# A nanobody against an S4 domain protein

A phenylalanine ends the target's chain, just past a helix that mixes oily and charged side chains. The target is an RNA-binding S4 domain-containing protein from a Saprospiraceae bacterium.

Target: MTSNKLRIDKWLWCVRIFKSRSIAAEYCRKGRVQCGDQELKPSSQIENGMVITVRKDSIRYSYRICSLPAQRLSATLAKDCFENLTPQEELNRLHEKQTSHFYRSDGIRPTKKERRELEEFLEDF

Starting nanobody: EVQLVESGGGLVQTGGSLRLSCTASGSDFIFDAMGWYRQVPGTQYELVAGIADGGIAKYEDSVKGRFTISRDNAKNTLYLQMNSLKPEDTGMYYCAGIVLAIGLDSWGQGTQVTVSS

Backbone model:
């Protein structure tokens, strides 16, 4: 059986990692999208099981490719197309940087449960 | 770095209206959902309204019919129209957004809404 393949720039857009295909292609051209040590060009073909990294603002996001949709998906369906392998340590540093200028009126940070309410709302789509 | 900046808060009398705005900057990622949280000091954060990328909205029961959330993706701006305000609506209002692709929830600095009797 011939394996299904898709261009990386289209995949990144279809699964909602980037808001446009042209932005996805630009990240590829800048060497910010890789498979292992290999930089991927916008036209590079990818397939299920591959692990790719996307670099933005000193954070390396890692994804295992799980499916190759033919068109841009809703958020819920797109979430099933990849497994987020980004180390939690990286995500924690990003969140701490984002909240370092954020201050609550009573000094209490939002809990993980409070933050997840918005994500749980997406489960209805 | 993703930044959310709120504006439009203020002091208003009971029955009045305010429109909150939130502009997102610094993101090539898409927000899959955005929402408004509020906090009265000494209490938990409460999700007041949320809107998915696609325009479907959900509201906390106490604000249904009075508040309207909307989103302009072209301007990366989220709005909350608040009508028929009550003293119970007093609090700090925060814009929040999630980017599922990176597991990020982002929050703004907040804008104060005070409703006097």
């Amino acid at each position: 059986m011939t394996s299904n393949k898709l261009r990386i720039d289209k995949w990144l857009w279809c699964v909602r990692i980037f808001k446009s295909r042209s932005i996805a292609a630009e990240y590829c051209r800048k060497g910010r999208v890789q498979c292992g040590d290999q930089e991927l060009k916008p036209s590079s073909q990818i397939e299920n099981g591959m692990v790719i990294t996307v670099r933005k603002d000193s954070i390396r996001y890692s994804y295992r490719i799980c499916s190759l949709p033919a068109q841009r998906l809703s958020a819920t369906l797109a979430k099933d197309c990849f497994e987020n392998l980004t180390p939690q340590e990286e995500l924690n540093r990003l969140h701490e940087k984002q909240t370092s200028h954020f201050y609550r009126s009573d000094g209490i940070r939002p809990t993980k449960k409070e933050r997840r309410e918005l994500e749980e709302f997406l489960e209805d789509f | 770095e993703v930044q959310l900046v709120e504006s439009g808060g203020g002091l208003v009398q009971t029955g009045g209206s305010l429109r909150l705005s939130c502009t997102a900057s610094g993101s090539d990622f898409i927000f899959d959902a955005m929402g408004w949280y509020r906090q009265v000091p000494g209490t938990q954060y409460e999700l007041v309204a949320g809107i998915a990328d696609g325009g479907i909205a959900k509201y906390e029961d106490s604000v249904k019919g009075r508040f309207t959330i909307s989103r302009d993706n072209a301007k990366n701006t989220l709005y909350l129209q608040m009508n028929s305000l009550k003293p119970e609506d007093t609090g700090m209002y925060y814009c929040a957004g999630i980017v599922l692709a990176i597991g990020l929830d982002s929050w703004g600095q907040g804008t104060q809404v005070t409703v006097s009797s």

All structures and effects here come from computed predictions, not measurements. Numbering runs sequentially along each chain, not by an antibody scheme. Every mutation is in the binder and is compared with the baseline, the best design so far.

## The CDR3 loop

Problem: L104 rests against target L94. Could L to F at position 104 boost predicted binding?

Solution: No, predicted binding stays level, and the baseline stands. The ring keeps L94 and adds target Q98, but CDR1 loses some packing, perhaps offsetting the gain.

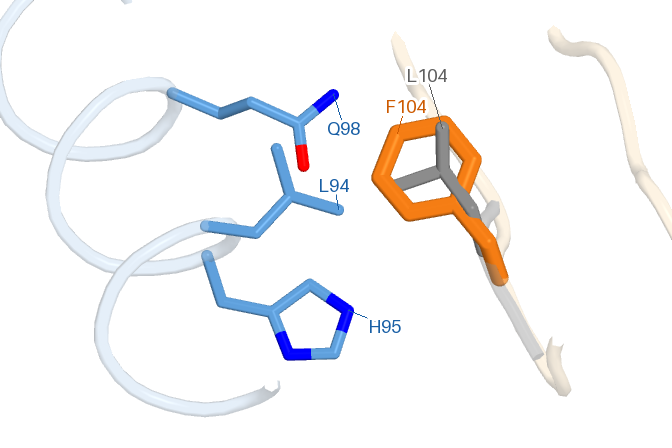
L to F at position 104 near target L94, H95 and Q98, with the old side chain gray, the new one orange and the target blue. Each close-up shows one of several predicted models, with close polar atoms joined by dashes; the description keeps to bonds found in a majority of the models.

Problem: I98 nestles against target L118, E119 and L122. Would I to D at position 98 change modelled binding?

Solution: Yes, it is predicted to weaken, so I98 stays. No reliable pose emerges. A carboxylate probably suits neither the leucines nor the acidic E119.

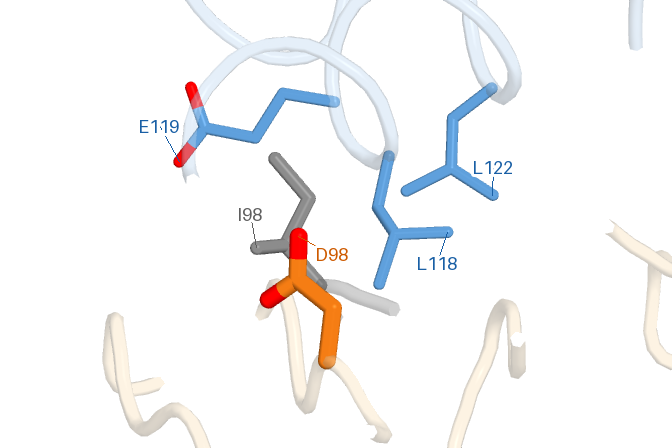
I to D at position 98, with target L118, E119 and L122.

Problem: I102 leans on target Y61. Is the interaction expected to be reinforced by I to P at position 102?

Solution: No, it is predicted to be undermined, and proline is dropped. The pose becomes uncertain. Proline restricts the backbone and lacks an amide hydrogen, which may disrupt this loop.

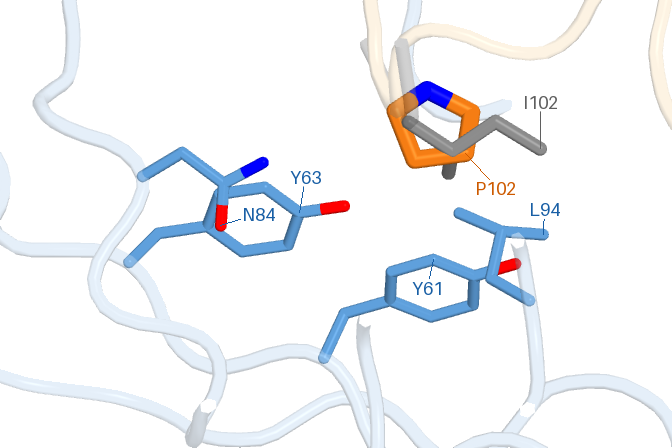
I to P at position 102, with target Y61, Y63, N84 and L94.

## CDR2 and CDR1

Problem: G54 has no consistent target contact. Does G to S at position 54 compromise recognition?

Solution: No, predicted recognition is unaffected, and the baseline stands. Serine makes no lasting contact either, suggesting this position lies outside the interface.

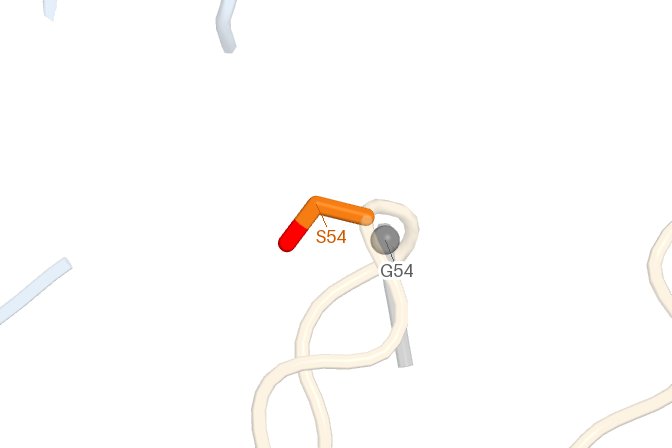
G to S at position 54, with no target residue close enough to draw.

Problem: D28 touches target F18, I23 and K56, and hydrogen-bonds to Y27 and the K19 backbone. What should we expect from D to F at position 28?

Solution: Predicted binding is comparable, so D28 remains. Of those partners, phenylalanine retains only I23, suggesting the others are dispensable.

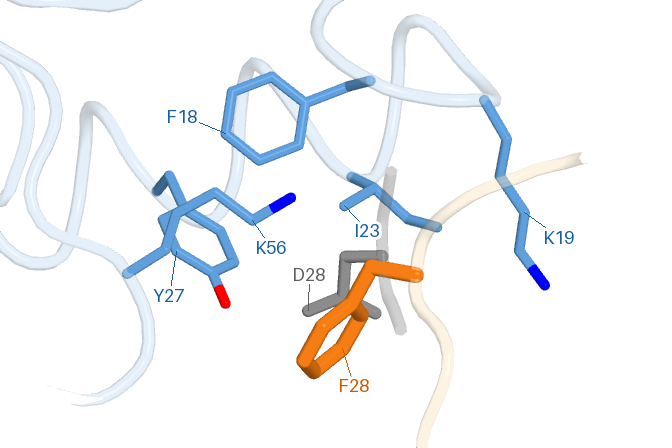
D to F at position 28, with target F18, K19, I23, Y27 and K56.

## CDR3 between the target's strands and helices

Problem: A101 touches target I17, and its backbone hydrogen-bonds to Y63 and N84. Does A to E at position 101 reduce predicted binding?

Solution: Yes, predicted binding falls, and alanine stays. The model finds no dependable pose, perhaps because a long, charged side chain cannot fit here.

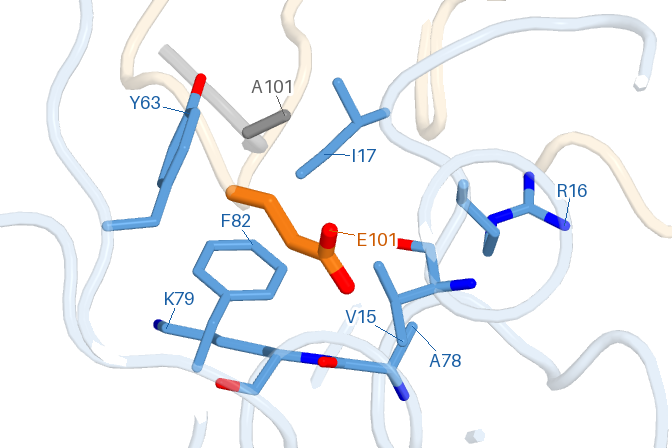
A to E at position 101, laid onto the earlier pose, with target R16, I17, Y63 and F82.

Problem: S106 hydrogen-bonds to target Q98. Could S to K at position 106 boost predicted binding?

Solution: No, it is predicted to reduce binding and is discarded. The pose is unresolved, though lysine's length or charge may be responsible.

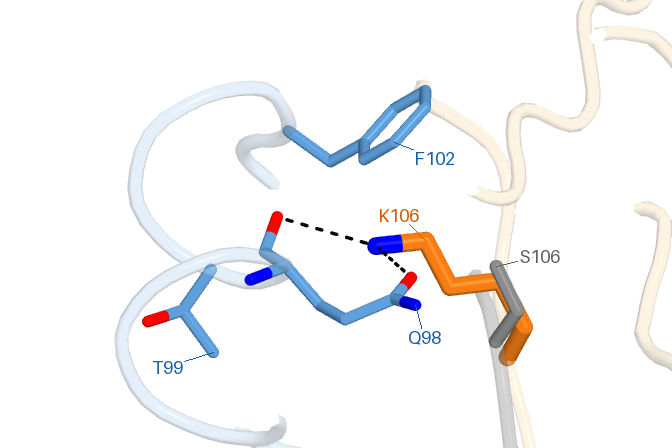
S to K at position 106, with target Q98, T99 and F102.

Problem: D105 forms a salt bridge with target R115. Would D to E at position 105 change modelled binding?

Solution: Yes, it is predicted to strengthen, making this the baseline. E105 keeps the bridge and gains a backbone hydrogen bond to target Q98, while binder Y37 and G108 gain bonds to target R115 and H101, respectively. The extra reach may let the loop settle better, despite target E119's like charge nearby and a lost bond from binder A101 to N84.

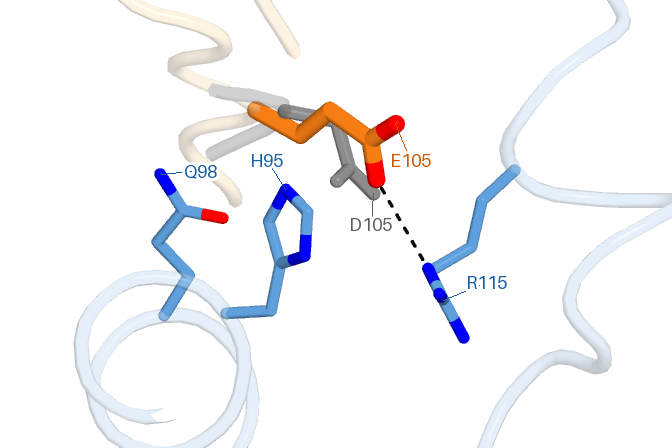
D to E at position 105, with target H95, Q98 and R115.

Problem: A101 still touches target I17 and bonds to Y63 through its backbone. Is the interaction expected to be reinforced by A to G at position 101?

Solution: No, it is predicted to be badly undermined, so alanine stays. No convincing pose forms. Removing the side chain may leave a gap and loosen the loop.

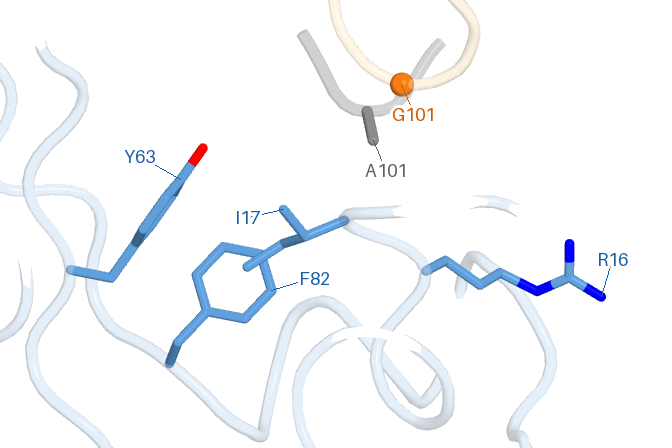
A to G at position 101, with target R16, I17, Y63 and F82.

Problem: G103 only grazes target L94 and Q98. Does G to N at position 103 compromise recognition?

Solution: No, predicted recognition improves greatly, and this becomes the baseline. N103 hydrogen-bonds to target N84 and packs against L91, while binder I102 gains a backbone bond to target Y61. Asparagine probably fills unused space and anchors the loop, outweighing some lost CDR1 packing.

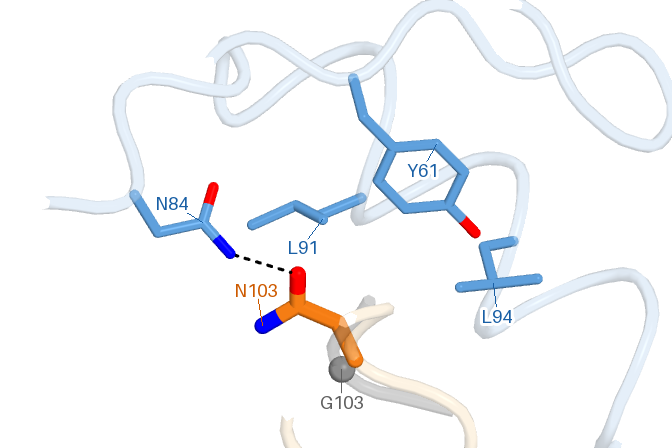
G to N at position 103, with target Y61, N84, L91 and L94.

Problem: A101 now touches target I17 and F82, and still bonds to Y63. What should we expect from A to S at position 101?

Solution: Predicted binding is comparable, so the baseline stands. Serine keeps Y63 and F82, trading I17 for a hydrogen bond to the target's R16 backbone. Taken with glutamate and glycine, this suggests the position needs a small side chain.

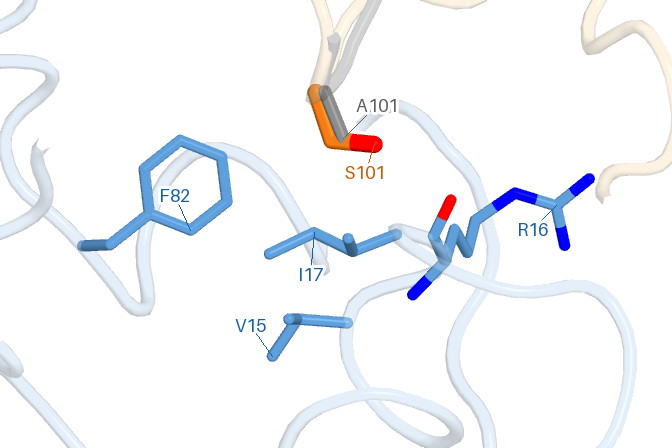
A to S at position 101, with target V15, R16, I17 and F82.

Problem: G97 lightly brushes target L118. Does G to Y at position 97 reduce predicted binding?

Solution: Yes, predicted binding drops sharply, and glycine stays. Tyrosine hydrogen-bonds to target Q98, but framework Y45 loses target F102 and I108. The bulky ring may push the framework out of place.

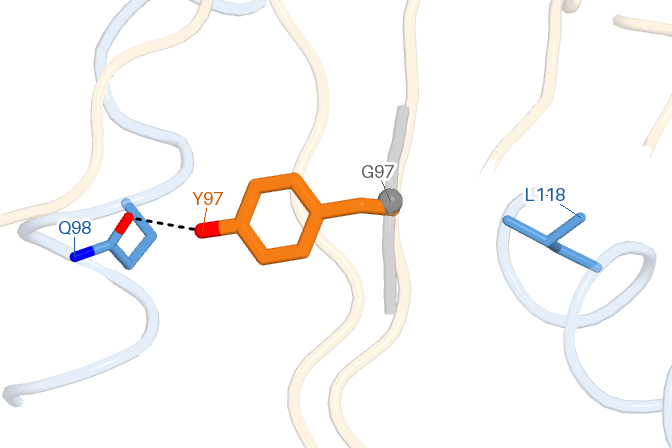
G to Y at position 97, with target Q98 and L118.

Problem: L100 lies against target E119 and L122. Could L to Q at position 100 boost predicted binding?

Solution: No, it is predicted to reduce binding, so leucine stays. Glutamine keeps L122 and bonds to the target's A75 backbone, but loses E119. The polar bond apparently cannot replace leucine's oily packing.

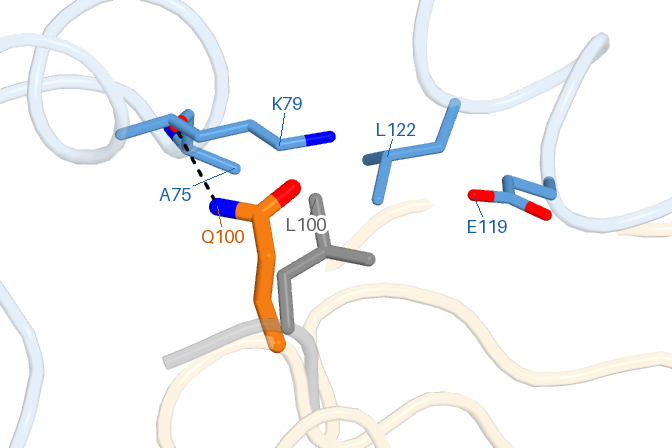
L to Q at position 100, with target A75, K79, E119 and L122.

## CDR2 at the terminal helix

Problem: A52 touches target F121. Would A to P at position 52 change modelled binding?

Solution: Yes, it is predicted to weaken greatly, and alanine stays. Proline adds target F125, yet framework Y37 and Y45 lose contacts. Its rigid ring may distort CDR2 and shift the binder.

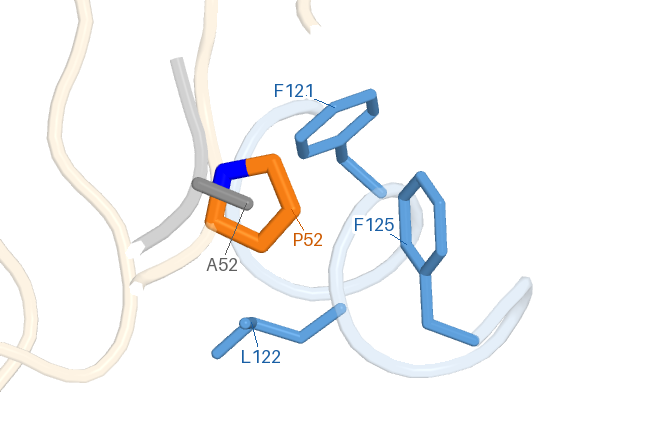
A to P at position 52, with target F121, L122 and F125.

## Along CDR3

Problem: I102 packs against target I17 and Y61, with a backbone bond to Y61. Is the interaction expected to be reinforced by I to L at position 102?

Solution: Yes, it is predicted to be reinforced, giving a new baseline. Leucine keeps both Y61 interactions and exchanges I17 for target K56. Branching farther from the backbone may fit these strand residues better.

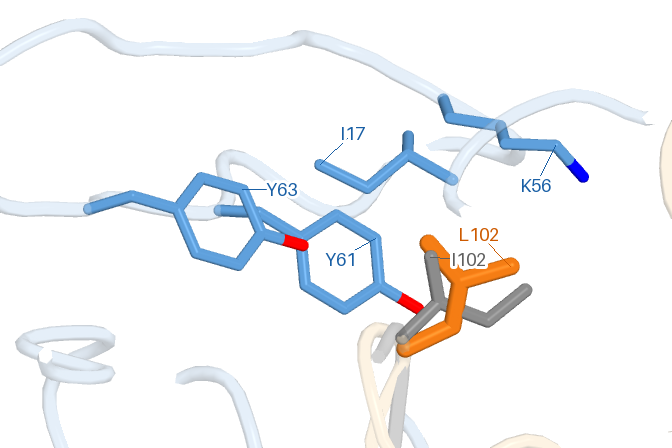
I to L at position 102, with target I17, K56, Y61 and Y63.

Problem: S106 now scarcely reaches target Q98. Does S to A at position 106 compromise recognition?

Solution: No, predicted recognition is unaffected, and the baseline stands. Alanine makes no stable contact. The hydroxyl seems dispensable here, so lysine's earlier cost probably came from bulk or charge.

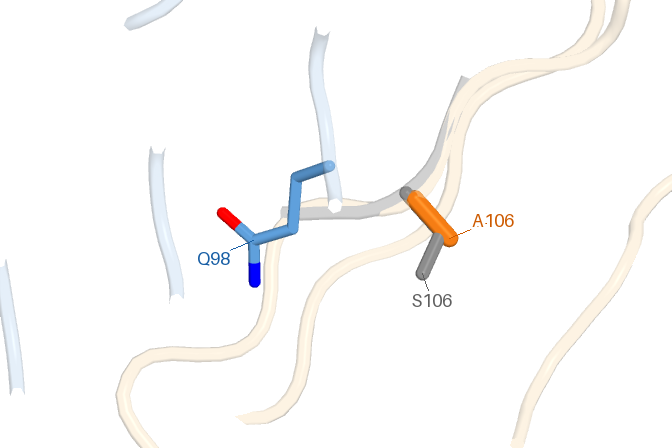
S to A at position 106, with target Q98.

## What the target wants

The best design carries D to E at position 105, G to N at position 103 and I to L at position 102. Its modelled interface is confident, and its predicted binding is far better than the start's.

Final nanobody: EVQLVESGGGLVQTGGSLRLSCTASGSDFIFDAMGWYRQVPGTQYELVAGIADGGIAKYEDSVKGRFTISRDNAKNTLYLQMNSLKPEDTGMYYCAGIVLALNLESWGQGTQVTVSS

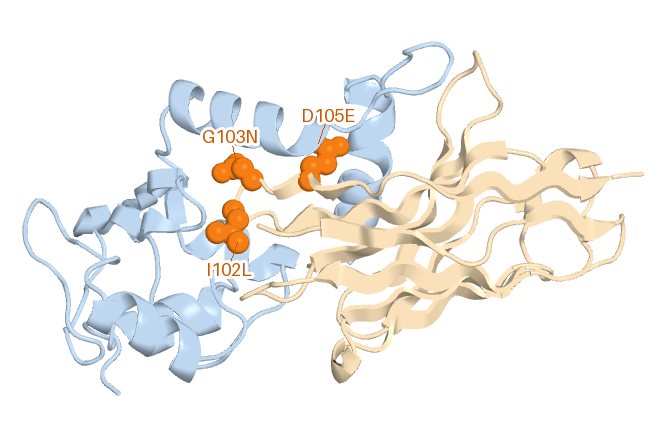
The final complex, with the target pale blue, the binder pale orange and the changed side chains as orange spheres.

The predictions favor a closely fitted CDR3. Oily I98 and L100 cover the target's terminal helix around L122, while alanine or serine suits position 101 beside target F82. Leucine at 102 meets target K56 and Y61, asparagine at 103 bonds to target N84, and glutamate at 105 pairs with target R115. Framework Y37, Y45, L47 and W107 also supply contacts, though they are never varied.

Binder positions 28, 54 and 104 tolerate the substitutions tried. The predictions argue against proline at 52 or 102, a bulky ring at 97, aspartate at 98, glutamine at 100, glycine or glutamate at 101, and lysine at 106.